YafO is a bacterial toxin, here from a Gammaproteobacteria bacterium, and the sequence used may be one domain of it. Its binding site spans helices, a short stretch of strand and neighbouring loops.

Target sequence: MIEIFKTELIRKQATPTELEQLEKDFARYKETGIPADCFGRDVLYNHVNSLPSVLSAELKHIHLLPSAHKSVNTTRQFNKTSDNHLVYCNGYYSNEAYLLIAILAPDAHAQSRKNNVMFKLAQIAENFRENN

Starting nanobody sequence: QVQLVESGGGSVQAGGSLRLSCAASGSIDDNYAMAWFRQAPGKGREGVAVISGSTYYADAVKGRFTISQDNAKNTLYLQMNSLKPEDTAMYYCAALELFRLGLNIFNPDLYDYWGQGTQVTVSS

Folding the sequences together gives this model.
């Protein structure tokens, strides 16, 4: 059974309606493997220059697509990219626990190149994973 | 520790212009986004403009207001042109760490640091 947790930060970063829909879409995606129309590329932050804390926290992100992209069925999920990223992690003790950490927006790629940004997101993920 | 101090408010006739300034001190750097909010009497605090590398504006002020930043002086500006009576409000400078911004950029609850405000009054 998939269990979705949310930070107080992400609750402020989207309207209640947007966050409720995002959580529902995320749960269905992780249960079925079928991405919602708004979910593009879903990968670890594992660039060669990533901080050790980012790598050890197994921090992940999904590219959030604008509604115009949902009409293109022939494009693989990995090739669907955006500059708005849902940052999340799995639990360490439970592979059914997930934390929705933050939405990096706007300019998510530029933000993710900042070590200060990524260090703070990794700290949030590590704190969750120590207990889940 | 961040301190924000607004200035440049005042009274002007409709159609006039004002330029607001916000002096930032402490640990503000390029890891922060900055914003202007406003609050009219009896209303909630509403977002006006955000700068985070790119600029974003509320619909009510697009084309009339310009947010800008002078990093050398740690100063945020709001150039307000074609002012209308409905622009009358207390204007606040705000800041938050960039990663906290997200999609709902005009949510005042996101912003950790606030100035005291500066009054803008636009008469008919």
């Amino acid at each position: 059974m998939i269990e979705i947790f949310k930070t107080e930060l992400i609750r402020k970063q989207a309207t209640p309606t947007e966050l409720e829909q995002l959580e529902k879409d995320f749960a269905r995606y992780k249960e079925t493997g079928i991405p919602a129309d708004c979910f593009g590329r879903d990968v670890l932050y594992n660039h060669v220059n990533s901080l050790p804390s980012v790598l050890s926290a197994e921090l992940k992100h999904i590219h959030l697509l604008p509604s115009a992209h949902k009409s293109v069925n022939t494009t693989r999920q990995f090739n669907k990219t955006s500059d708005n990223h849902l940052v999340y992690c799995n639990g360490y003790y439970s592979n059914e626990a997930y934390l929705l950490i933050a939405i990096l927006a706007p300019d998510a790629h530029a933000q993710s190149r900042k070590n200060n940004v990524m260090f703070k997101l990794a700290q949030i993920a590590e704190n969750f994973r120590e207990n889940n | 520790q961040v301190q924000l101090v607004e200035s440049g408010g005042g009274s002007v006739q409709a159609g006039g212009s004002l330029r607001l300034s916000c002096a930032a001190s402490g640990s503000i750097d390029d890891n922060y986004a900055m914003a202007w909010f406003r609050q009219a009497p009896g209303k909630g605090r509403e977002g006006v403009a955000v700068i985070s590398g790119s600029t974003y504006y509320a619909d009510a002020v697009k084309g009339r207001f310009t947010i800008s930043q002078d990093n050398a002086k740690n100063t945020l500006y709001l150039q307000m042109n074609s002012l209308k009576p409905e622009d009358t409000a207390m204007y606040y400078c705000a800041a938050l760490e960039l990663f906290r911004l997200g999609l709902n950029i005009f949510n005042p609850d996101l912003y950790d640091y606030w100035g005291q405000g500066t009054q803008v009054t636009v008469s008919s």

Every structure and binding outcome below was computed, and nothing was measured. Numbering runs sequentially along each chain, without an antibody scheme.

The starting binder relied mostly on CDR3, which met the target around K12 and Q13, along I103 to P106, and at V117 and K120. CDR1 reached target K114. Each candidate was made from the best design so far, the reference, and compared with it.

For the L110E variant, the interface was predicted to bind far worse. L110 in CDR3 had rested against target K12 and Q13, and with glutamate the binder could not be placed reliably. A nearby lysine might seem to invite an acid, but leucine probably suited the hydrocarbon part of that side chain.

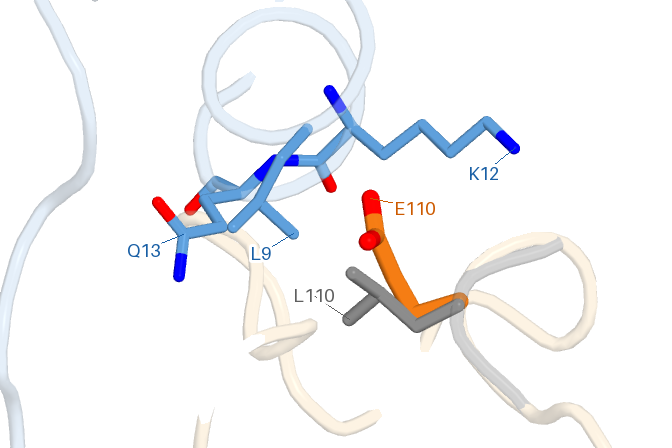
L110E laid onto the reference pose, with the old side chain in gray, the new one in orange and target L9, K12 and Q13 in blue. Each close-up shows one of several predicted models, with close polar atoms joined by dashes; a bond that most other predictions lack is treated as absent in the text.

The N31H/S52I/L98Y variant, modelled with the target, was seemingly a weaker binder. In CDR1, H31 gained contact with target K114, while position 52 in CDR2 still only grazed target P106. In CDR3, Y98 kept the leucine's contact with target Q111 but not with K114, and binder D30 lost its backbone hydrogen bond to K114. Disturbance around that lysine may have outweighed the new contact.

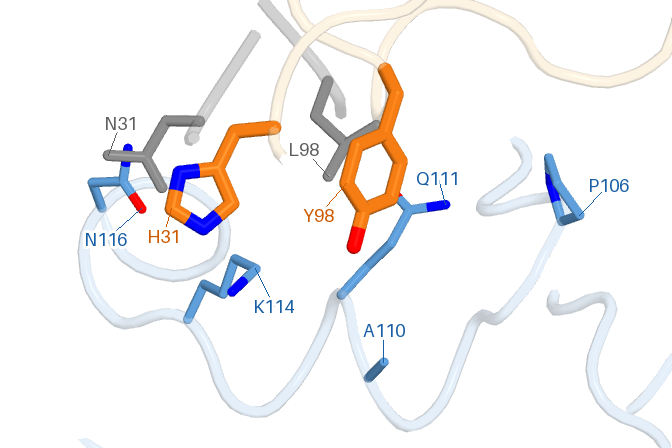
L98Y and N31H with target P106, A110, Q111, K114 and N116.

With D30Q/F99H/N107L, binding was expected to be severely compromised. Binder D30 had formed a salt bridge with target K114, F99 had nestled among target L9, V117, K120 and L121, and N107 had hydrogen-bonded to the backbone of target K12. No dependable complex emerged. A polar histidine in the phenylalanine's largely nonpolar surroundings was a plausible cause, though any of the mutations could have contributed.

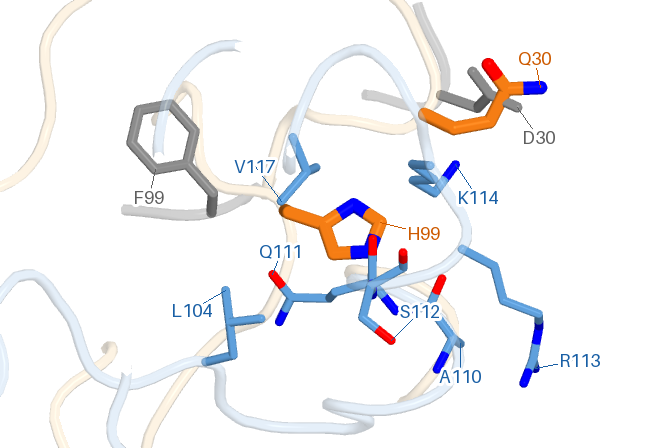
F99H and D30Q laid onto the reference pose, with target residues including L104, Q111, K114 and V117.

D30V/S52V/G102V made the binder's predicted hold much looser. Its position on the target became uncertain. V30 could not form the salt bridge with target K114, and V102 put a branched side chain where a CDR3 glycine had bonded backbone to backbone with target A105. Either could have mattered more than replacing the peripheral S52.

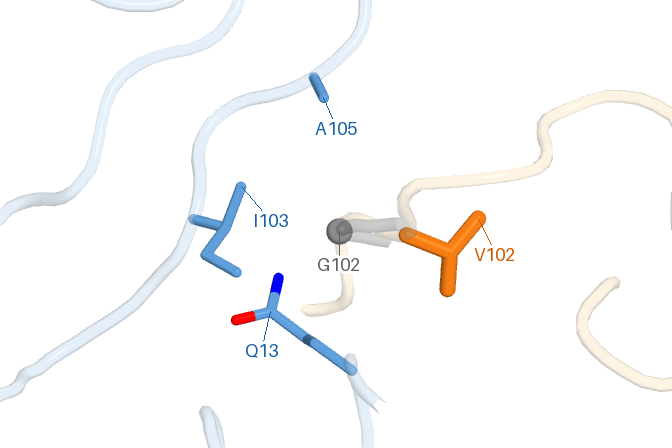
G102V with target Q13, I103 and A105.

The N31D/L98A/R100G variant was predicted to be a stronger binder than the reference, and all three mutations were carried forward. D31 made a salt bridge with target K114, which asparagine had only brushed. A98 gave up the leucine's packing against target Q111 and K114. G100 kept the backbone hydrogen bond to target Q13 and removed a positive charge near target K12, although both it and binder F99 lost contact with target L9. Better charge pairing or less crowding could have explained the gain, but this candidate did not separate them.

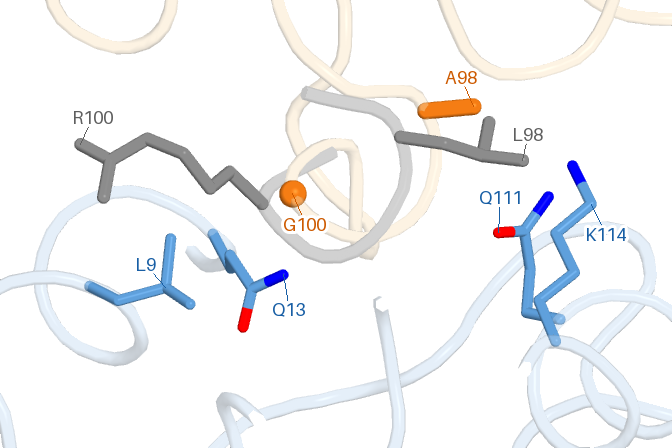
R100G and L98A with target L9, Q13, Q111 and K114.

For E97Q/N107W/L110Y, all in CDR3, the modelled interface bound far worse. Q97 lost the salt bridge to target K120, W107 traded a hydrogen bond to target K12 for contact with T15, and Y110 still lay against target K12 and Q13. The binder shifted, gaining backbone hydrogen bonds from S52 to target K114 and from L101 to target A105 and Q111. These apparently did not make up for the losses, which also included the D30 hydrogen bond and D31 salt bridge to target K114 and the F99 hydrogen bond to target Q13.

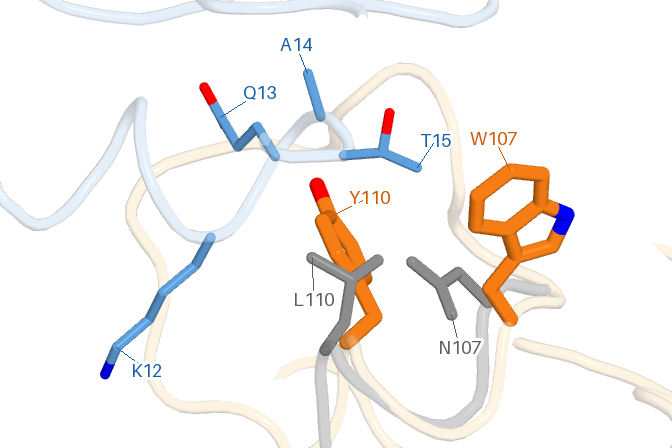
L110Y and N107W, with the old binder laid onto the new pose, beside target K12, Q13, A14 and T15.

Making S52E/E97Y/L110W was predicted to compromise binding badly. No trustworthy arrangement of the two chains was found. Tyrosine removed the charge that had paired with target K120, and tryptophan may have been too bulky for the leucine's place against target K12 and Q13. S52E also put an acid near target D107, a possible repulsion.

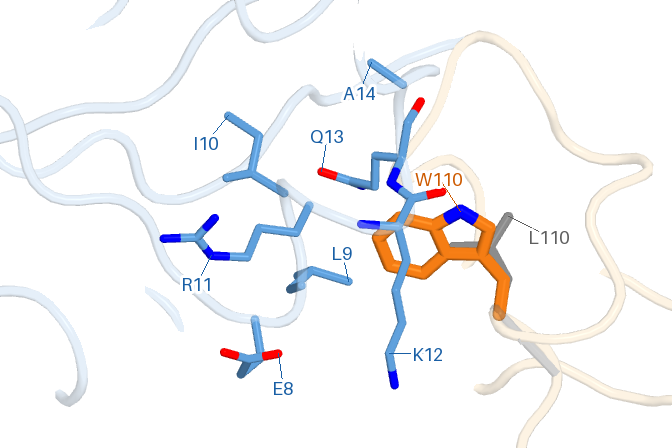
L110W laid onto the reference pose, with target E8 through A14.

G102S left the computed hold on the target far looser. Glycine had hydrogen-bonded to the backbone of target A105, and even a small serine left the binding mode unresolved. This suggested that the loop needed either the close approach or the unusual backbone angles that glycine allows.

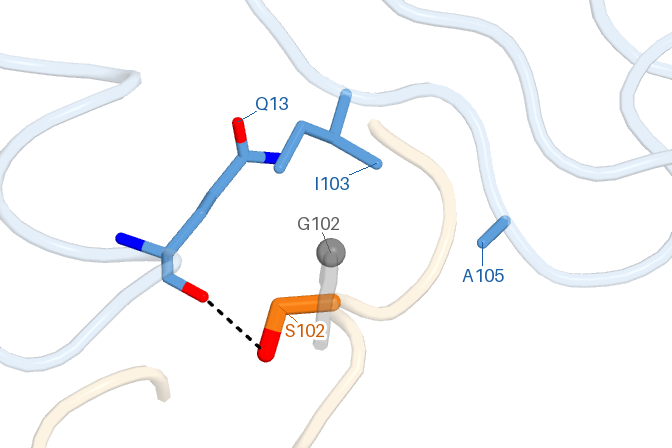
G102S with target Q13, I103 and A105.

The D31N variant was about the same as the reference in predicted binding, and D31 was kept. Restoring asparagine replaced the salt bridge to target K114 with glancing contact at K114 and N116. That bridge therefore seemed to add little, perhaps because water competes well for charges at the edge of an interface.

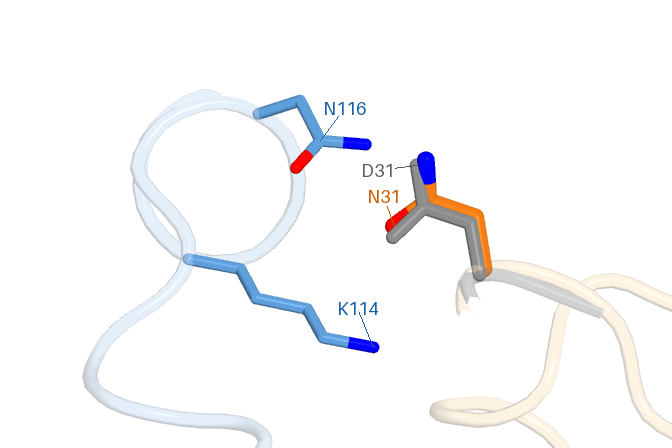
D31N with target K114 and N116.

For L110Q, the interface was computed to bind far worse. Glutamine stayed against target K12 but lost Q13, and renewed contact between binder F99 and target L9 did not compensate. Since neutral glutamine fared poorly just as glutamate had, the likely problem was the loss of leucine's nonpolar surface.

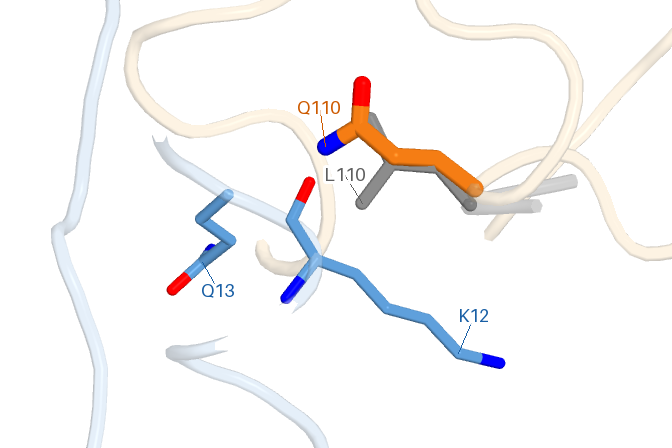
L110Q with target K12 and Q13.

The F99V variant, modelled in the complex, appeared to be a much weaker binder. F99 had lain against target L104, V117 and K120, with a backbone hydrogen bond to Q13, whereas valine reached only target L9 and K120. The salt bridges from binder D31 and E97 also disappeared. Hydrophobicity alone seemed insufficient, and the large ring probably helped seat the surrounding loops.

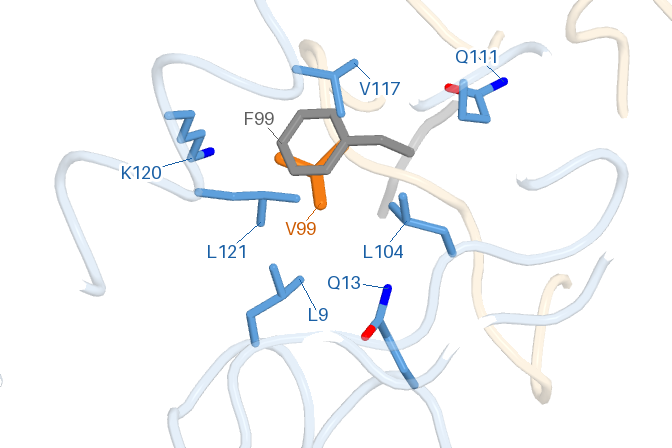
F99V with target L9, Q13, L104, Q111, V117, K120 and L121.

With E97M/L101Q/N104S, binding was expected to suffer greatly. Binder E97 had paired with target K120, L101 had covered target P106 in the starting design, and N104 had fitted against target Q13 and A14 while bonding to the Q13 backbone. The variant had no reliable placement, so the lost charge, added polarity and shortened side chain could not be weighed separately.

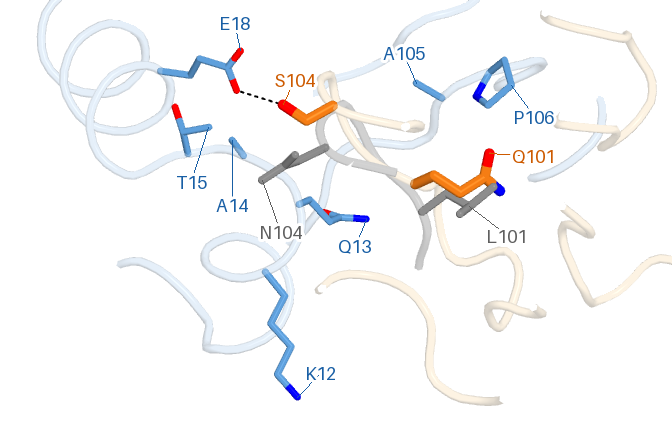
L101Q and N104S with target residues including Q13, A14, A105 and P106.

D109W made the predicted hold far looser, with no well-defined complex. D109 in CDR3 had only skimmed target K12, so its contacts did not explain the result. The aspartate may have supported the loop's shape, or tryptophan may have crowded its neighbours.

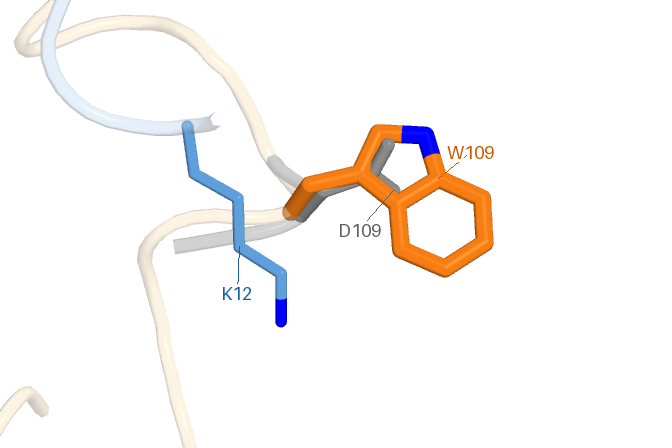
D109W laid onto the reference pose, with target K12.

The G100Q/G102W/N104Y variant was predicted to be far weaker than the reference. The original CDR3 residues had all made backbone hydrogen bonds, G100 and N104 to target Q13 and G102 to target A105. With larger side chains the binder found no convincing fit. Given the G102S result, losing that glycine could have been enough.

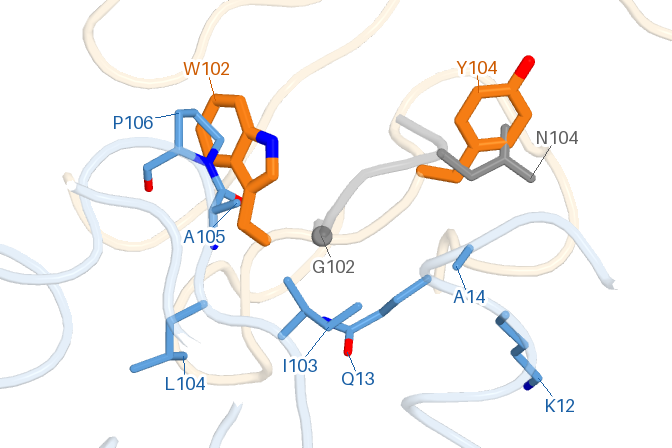
G102W and N104Y laid onto the reference pose, with target K12 to A14 and I103 to P106.

For G102Y, the modelled interface bound far worse. An aromatic ring replaced the glycine next to target A105, and the complex again became uncertain. Small and large replacements had now fared alike, which pointed to a need for glycine itself.

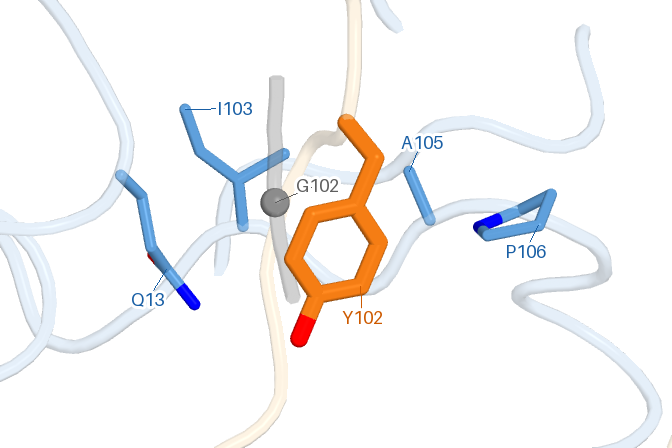
G102Y with target Q13, I103, A105 and P106.

The G100R variant, modelled with the target, was seemingly a stronger binder and became the reference. The restored arginine kept the backbone hydrogen bond to target Q13 and regained contact with target L9, although binder F99 lost its own bond to Q13. The long side chain probably supplied useful packing, implying that the earlier gain had come despite R100G.

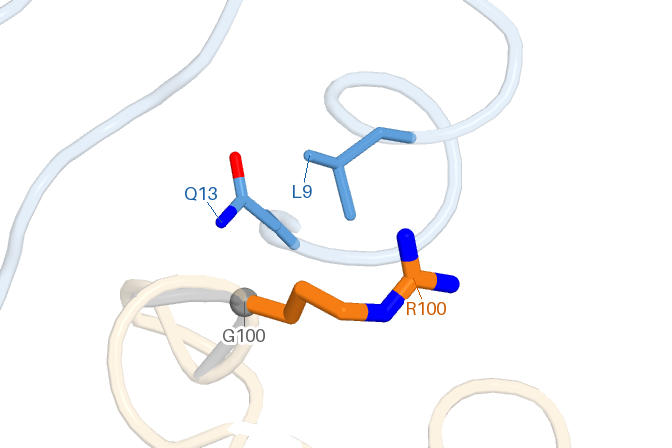
G100R with target L9 and Q13.

The best design overall was thus N31D/L98A, predicted to bind far better than the starting nanobody and with a confidently modelled interface. The two reversions pointed to L98A as the likelier source of the gain, but it was never tried alone, and its reduced contacts did not explain the benefit.

Final sequence: QVQLVESGGGSVQAGGSLRLSCAASGSIDDDYAMAWFRQAPGKGREGVAVISGSTYYADAVKGRFTISQDNAKNTLYLQMNSLKPEDTAMYYCAALEAFRLGLNIFNPDLYDYWGQGTQVTVSS

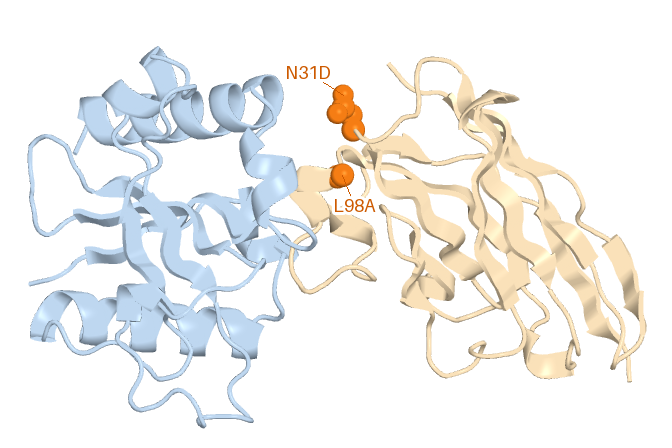
The final complex, with the target in pale blue, the binder in pale orange and the N31D and L98A side chains as orange spheres.

The predictions favored a binder whose CDR3 was fastened to YafO through backbone hydrogen bonds: R100, L103 and N104 to target Q13, G102 to target A105, and N107 to target K12. The clearest side-chain preferences were glycine at 102, a large nonpolar ring at 99 against target L104, V117 and K120, and leucine at 110 against target K12 and Q13. Arginine was preferred to glycine at 100, and a small residue seemed to suit 98. Acids at 31 and 97 paired with target K114 and K120. The first appeared dispensable, while the second was replaced only alongside other mutations, always with poor results. The changes to avoid, by these predictions, were any side chain at 102, a smaller residue at 99, a polar one at 110 and tryptophan at 109.